The binder, a nanobody, covers a surface of helices and strand on the putative mRNA interferase YoeB from Bacteroidota, where hydrophobic side chains lie among charged ones.

Target sequence: MYEVVLSKEAIEDYRELKHSHNAAFTKRIDRMLHQLEDTPTQGIGQPEPLKHQRSGYWSRRIDRPNRLVYRIDDETMTVRVESLIGHYED

Starting nanobody: QVQLVEYGGGSVQAGGYLRLSCVASGSIDSFFAIGWYRQAPGKERELVASISNGVLTKYADSVKGRFTISRDNAKNTVYLQMNSLKPEDTAVYYCAAKELPGPGYDYWGQGTQVTVSS

The two are predicted to dock like this:
């Protein structure tokens, strides 16, 4: 099991998205975050590793403009979520 | 301000059953997870069961197959059905909730005593 930890920016993003969207949307976000605790590289949102400047990061699609961006640290069994709002091409 | 209130504690004989309720003052849809902890005298507080906003459930190994957590969003209530109770289940049971992933819970109830006698 991984411990999921949100950065300060990710906390702000998470609260904003849950405040500005309906219950179905917020349930999808929470499901993604719970999947990170168990299977950080598998699940909904098409998890994929990022490349180049974001190497070492992963992305899952929340919706068209937003991506869940995170790092997996297998030594500490921690998933660090860096942001939810916006997305990265690389 | 979120408040959690536990109901349903009491004394039962071993092999008996109890159902705990945790009533929240606000919508339980706003929590990342809500669940039950227990603390026996001289022991550390331990997770018993949790349920997520996405309906994912988790159980301590010591209660798997005997306890069932469930939620009723319309009533802002989370339940813990405790079957096949053992003296080792004797503890104060606390409802707890967290807004964010990660360790620790942000909101705690006052606790309800469960006593299981031989």
């Amino acid at each position: 099991m991984y411990e999921v930890v949100l950065s300060k920016e990710a906390i702000e993003d998470y609260r904003e998205l849950k405040h500005s969207h309906n219950a179905a949307f917020t349930k999808r976000i929470d499901r993604m975050l719970h999947q990170l605790e168990d299977t950080p590289t598998q699940g909904i949102g098409q998890p994929e590793p990022l490349k180049h400047q974001r190497s070492g990061y992963w992305s899952r699609r929340i919706d068209r403009p937003n991506r869940l961006v995170y790092r997996i640290d297998d030594e500490t069994m921690t998933v660090r979520v860096e942001s939810l709002i916006g997305h990265y091409e690389d | 301000q979120v408040q959690l209130v536990e109901y349903g504690g009491g004394s039962v004989q071993a092999g008996g059953y109890l159902r705990l309720s945790c009533v929240a003052s606000g919508s339980i849809d706003s929590f990342f997870a809500i669940g039950w902890y227990r603390q026996a005298p001289g022991k550390e507080r331990e997770l018993v069961a949790s349920i997520s906003n996405g309906v994912l459930t988790k159980y301590a190994d010591s209660v798997k197959g005997r306890f069932t957590i469930s939620r009723d969003n319309a009533k802002n209530t989370v339940y813990l059905q405790m079957n096949s109770l053992k003296p080792e289940d004797t503890a104060v049971y606390y409802c707890a909730a967290k807004e964010l992933p990660g360790p620790g819970y942000d909101y705690w109830g006052q606790g309800t005593q469960v006593t299981v006698s031989s």

Numbering is sequential along each chain, not by an antibody scheme. Each variant makes swaps in the parent sequence, the best design so far. All structures and changes in binding are a computational model's predictions, not experimental observations.

## Swaps in CDR1 and CDR3

What does D29T/E99L/L100A/G102S do? It ranks lower, with no reliable pose. In the parent, Glu99 forms a salt bridge with target Arg15, and Leu100 rests against target Ile11 and Tyr14. Removing that charge and shortening that side chain could both hurt, but no swap is isolated.

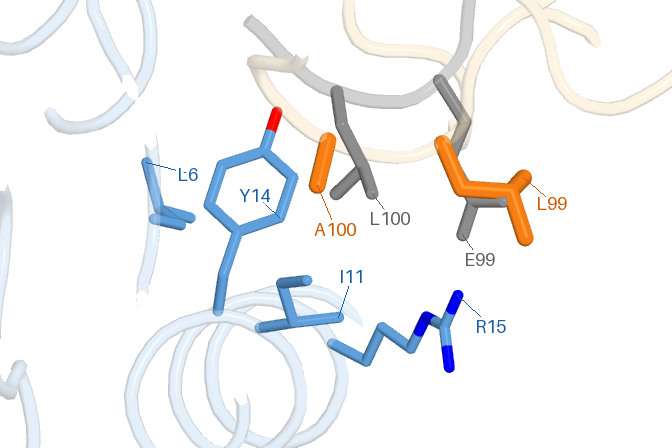
L100A and E99L near target Ile11, Tyr14 and Arg15, with old side chains gray, new ones orange and target residues blue. Here and below, any dashes link polar atoms that lie close in one sampled model; the text counts only contacts that most of the models share.

## Valine at 33

Does A33V in CDR1 matter? It comes out ahead in the prediction and joins the parent sequence. The contacts do not explain why: both side chains only graze target His34, and binder Phe32 loses its backbone hydrogen bond to that histidine.

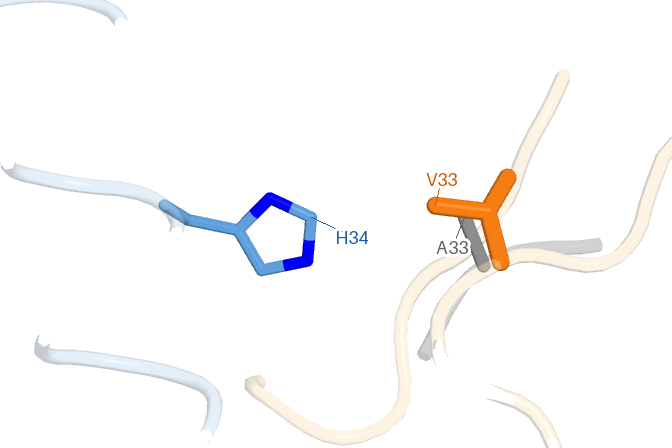
A33V beside target His34.

## Valine at 101

How does P101V in CDR3 fare? It ranks far lower. Pro101 sits against target Val4, Leu6 and Leu33, while the variant cannot be placed reliably. Valine is hydrophobic too, so proline's shape or backbone constraint probably matters.

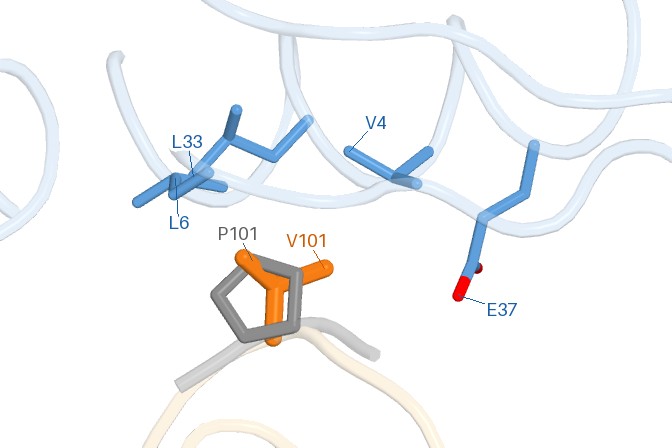
P101V with target Val4, Leu6 and Leu33.

## Leucine at 32

What follows from F32L in CDR1? It is predicted to impair binding severely. Phe32 lies against target Asp30, Leu33 and His34, and with leucine the pose becomes uncertain. A flat ring may cover this helical patch better.

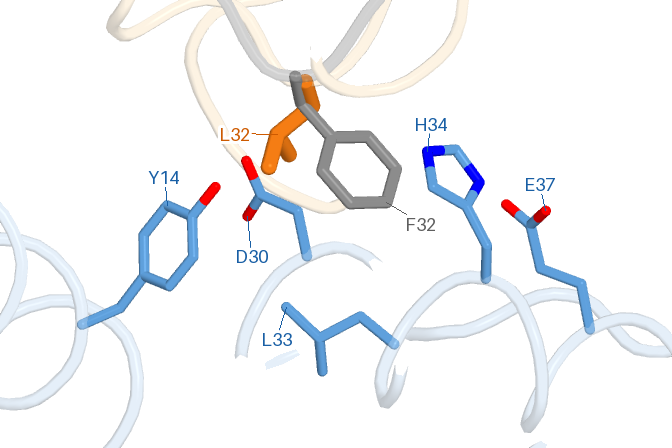
F32L laid onto the parent's pose, near target Asp30, Leu33 and His34.

## Isoleucine at 32

And F32I? This variant falls far behind in the prediction, with no dependable pose. Moving the branch point does not restore the ring that meets the target helix, suggesting that hydrophobicity alone is insufficient.

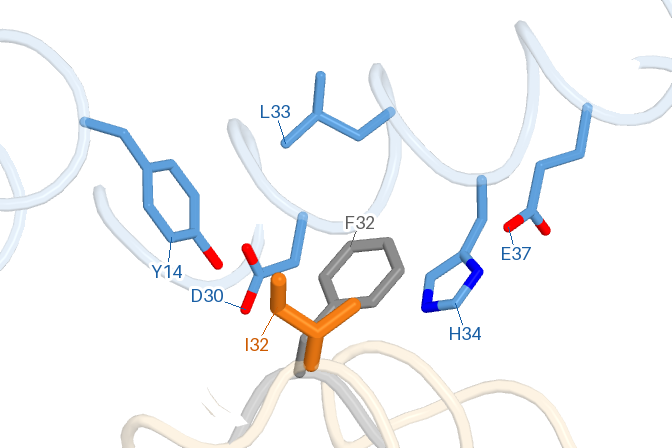
F32I overlaid on the parent's pose, by target Asp30, Leu33 and His34.

## Tyrosine at 32

Where does F32Y rank? About level, so the parent sequence keeps Phe32. Tyrosine preserves the packing and adds hydrogen bonds to target His34 and Glu37. This supports a need for an aromatic ring; the new bonds may only repay the cost of taking polar groups out of water.

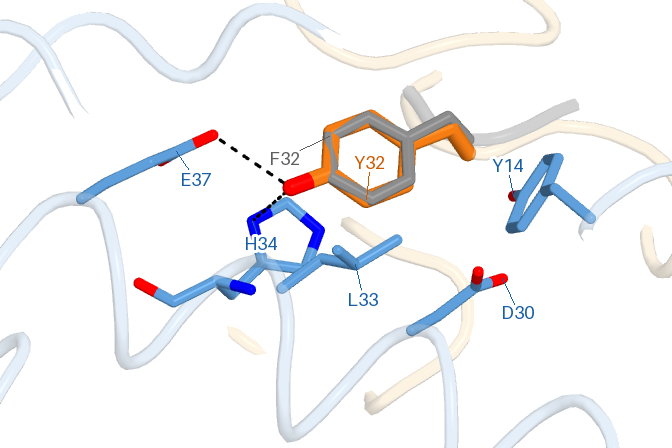
F32Y among target Asp30, Leu33, His34 and Glu37.

## Aspartate at 31

What happens with F31D in CDR1? The modelled interface deteriorates sharply, leaving no clear pose. Phe31 only brushes target Lys18 and Asp30, so lost packing explains little. A negative charge near target Asp30 may be the difficulty.

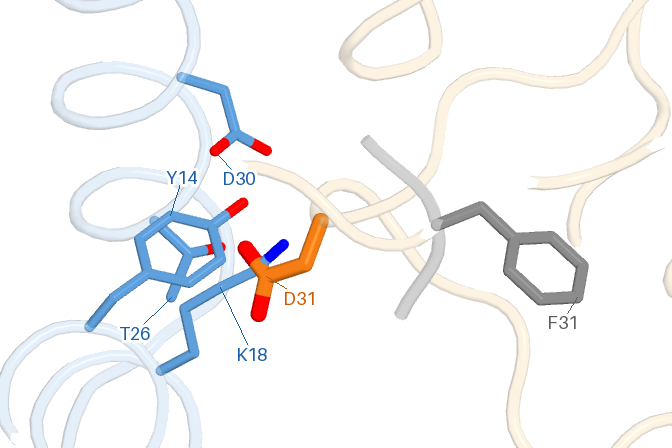
F31D set on the parent's pose, near target Lys18 and Asp30.

## Arginine at 102

What is the effect of G102R in CDR3? It is predicted to destabilize the complex greatly. Gly102 makes a backbone-to-backbone hydrogen bond with Val4 in a target strand, whereas the variant has no settled placement. Such a close approach may leave little room for a side chain.

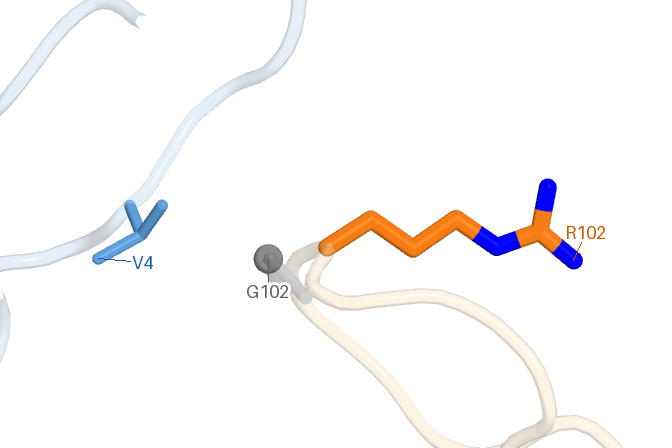
G102R beside target Val4.

## Swaps across three loops

How does F32R/N53Y/L100T/P103S compare? It ranks far lower, and its pose is unresolved. It replaces the Phe32 ring, the Asn53 that hydrogen-bonds to target Asp30, and CDR3 residues touching target Ile11, Tyr14 and Glu3. Losing the ring is a plausible cause, though any of the swaps could contribute.

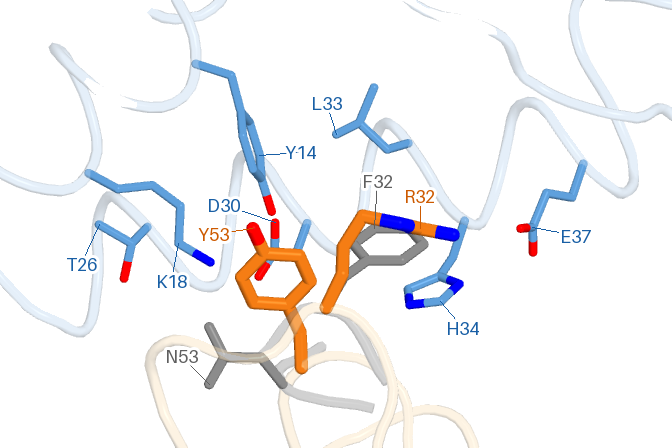
F32R and N53Y laid onto the parent's pose, near target Asp30, Leu33 and His34.

## Leucine at 102

What about G102L? It comes out far behind in the prediction, without a trustworthy pose. Charged and hydrophobic replacements thus fare alike, suggesting that the backbone bond to target Val4 relies on glycine's small size or flexibility.

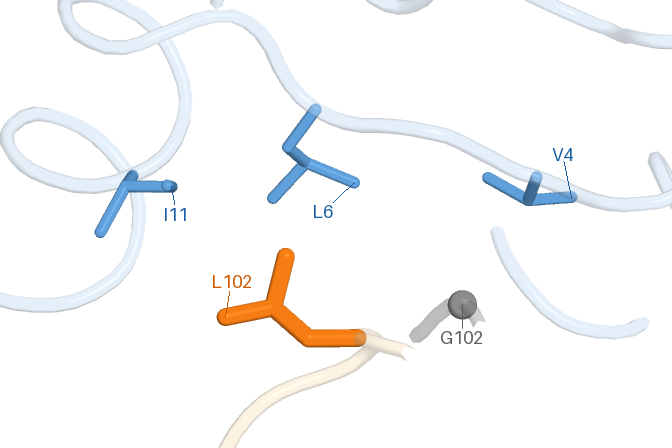
G102L with target Val4, Leu6 and Ile11.

## Hydrophobic exchanges

What comes of F31L/F32I/L56F/P101I? The modelled interface deteriorates greatly, and no firm pose emerges. Phe31 and Leu56 scarcely reach the target in the parent, while Phe32 and Pro101 both press against target Leu33. F32I is very costly alone and may be enough to explain this.

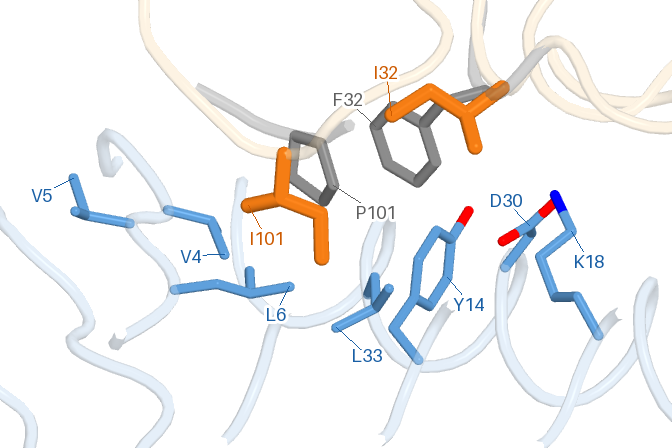
P101I and F32I overlaid on the parent's pose, with target Val4, Leu6, Asp30 and Leu33.

## Arginine at 103

How does P103R in CDR3 turn out? It is predicted to improve binding and is carried forward with A33V. Proline merely rests against target Glu3, whereas arginine forms a salt bridge with it. The complementary charge likely accounts for the gain.

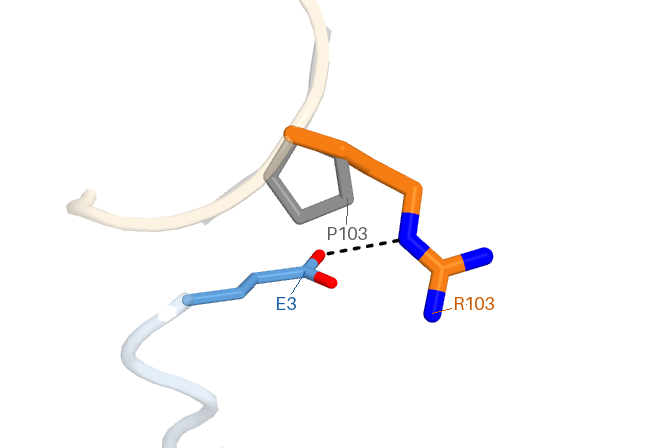
P103R beside target Glu3.

## Swaps at 31, 53, 54 and 103

Where does F31D/N53V/G54S/R103Y land? It ranks far lower and cannot be positioned with confidence. It repeats F31D, costly by itself, and replaces the residues that hydrogen-bond to target Asp30 and pair with target Glu3. Gly54 only skims target Lys27. The individual effects cannot be separated.

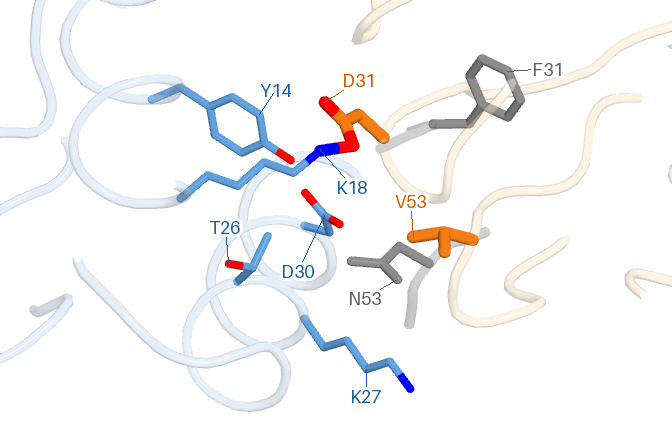
N53V and F31D near target Lys18, Lys27 and Asp30.

## Leucine at 101

What does P101L bring? It is predicted to impair binding greatly, with no reliable pose. Like valine, leucine is a poor substitute against target Val4, Leu6 and Leu33, strengthening the inference that proline's geometry matters.

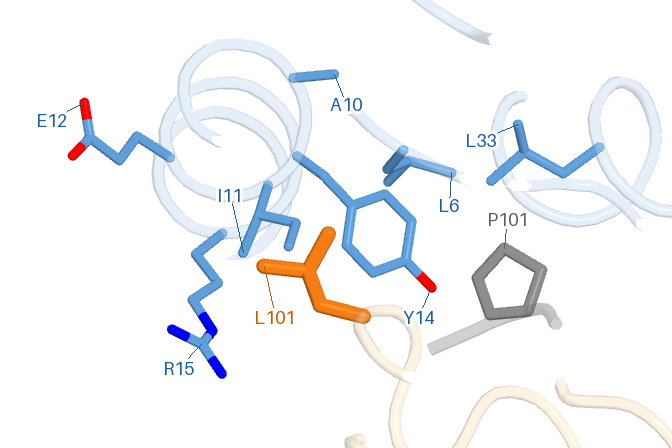
P101L set on the parent's pose, with target Leu6, Ile11 and Leu33.

## Leucine at 31

How does F31L do alone? It ranks about the same and is not kept. Leucine still grazes target Lys18, though no longer target Asp30. Beside F31D, this suggests that the ring is dispensable here but a negative charge is unwelcome.

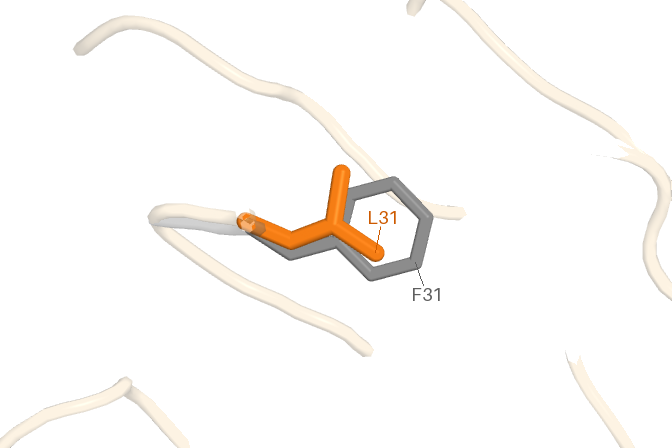
Close-up of F31L on the binder.

## Swaps at 30, 52, 100 and 103

What results from S30Q/S52P/L100M/R103H? It comes out far ahead in the prediction and becomes the parent sequence. Where Ser30 hardly reaches target Lys18, Gln30 makes a backbone hydrogen bond to it. Pro52 lies against target His34, as serine does. Flexible Met100 keeps leucine's contacts with target Ile11 and Tyr14 and also reaches Arg15. His103 trades the salt bridge with target Glu3 for a hydrogen bond and packing.

Elsewhere, binder Phe32 regains its backbone bond to target His34, and binder Val55 settles against target Arg31 and His34. The loops may fit more closely overall, but no single swap can take the credit.

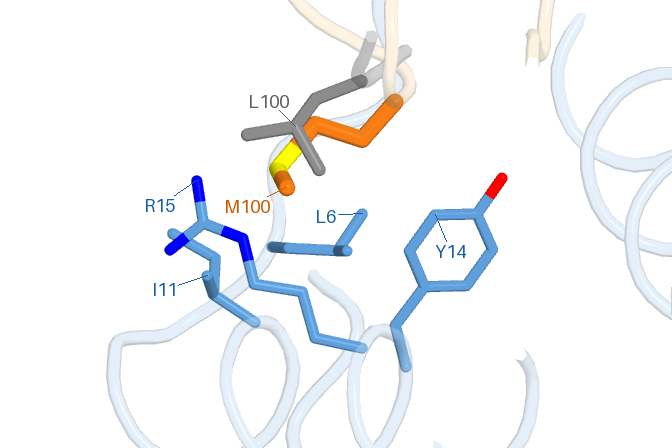
L100M among target Leu6, Ile11, Tyr14 and Arg15.

## What this surface favors

The best design carries S30Q/A33V/S52P/L100M/P103H. It ranks far higher than the start, with a confidently predicted interface.

Final sequence: QVQLVEYGGGSVQAGGYLRLSCVASGSIDQFFVIGWYRQAPGKERELVASIPNGVLTKYADSVKGRFTISRDNAKNTVYLQMNSLKPEDTAVYYCAAKEMPGHGYDYWGQGTQVTVSS

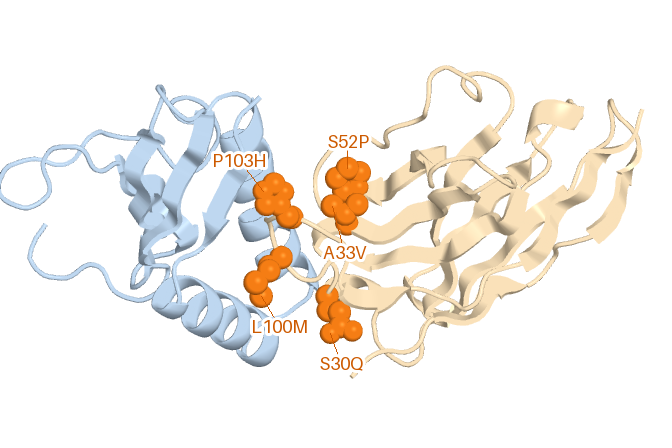
The final complex, with the target pale blue, the binder pale orange and side chains that differ from the start as orange spheres.

The predictions favor an aromatic ring at binder position 32 against the target helix, proline at 101 on the hydrophobic patch, and glycine at 102 beside the strand. Around them, the best design keeps Asn53 bonded to target Asp30 and Glu99 paired with target Arg15, although neither is tested alone.

They also favor valine at binder position 33 and a partner for target Glu3 at 103: arginine, or histidine in combination with Gln30, Pro52 and a hydrophobic Met100. They argue against aliphatic replacements at 32 or 101, bulky side chains at 102, and aspartate at 31.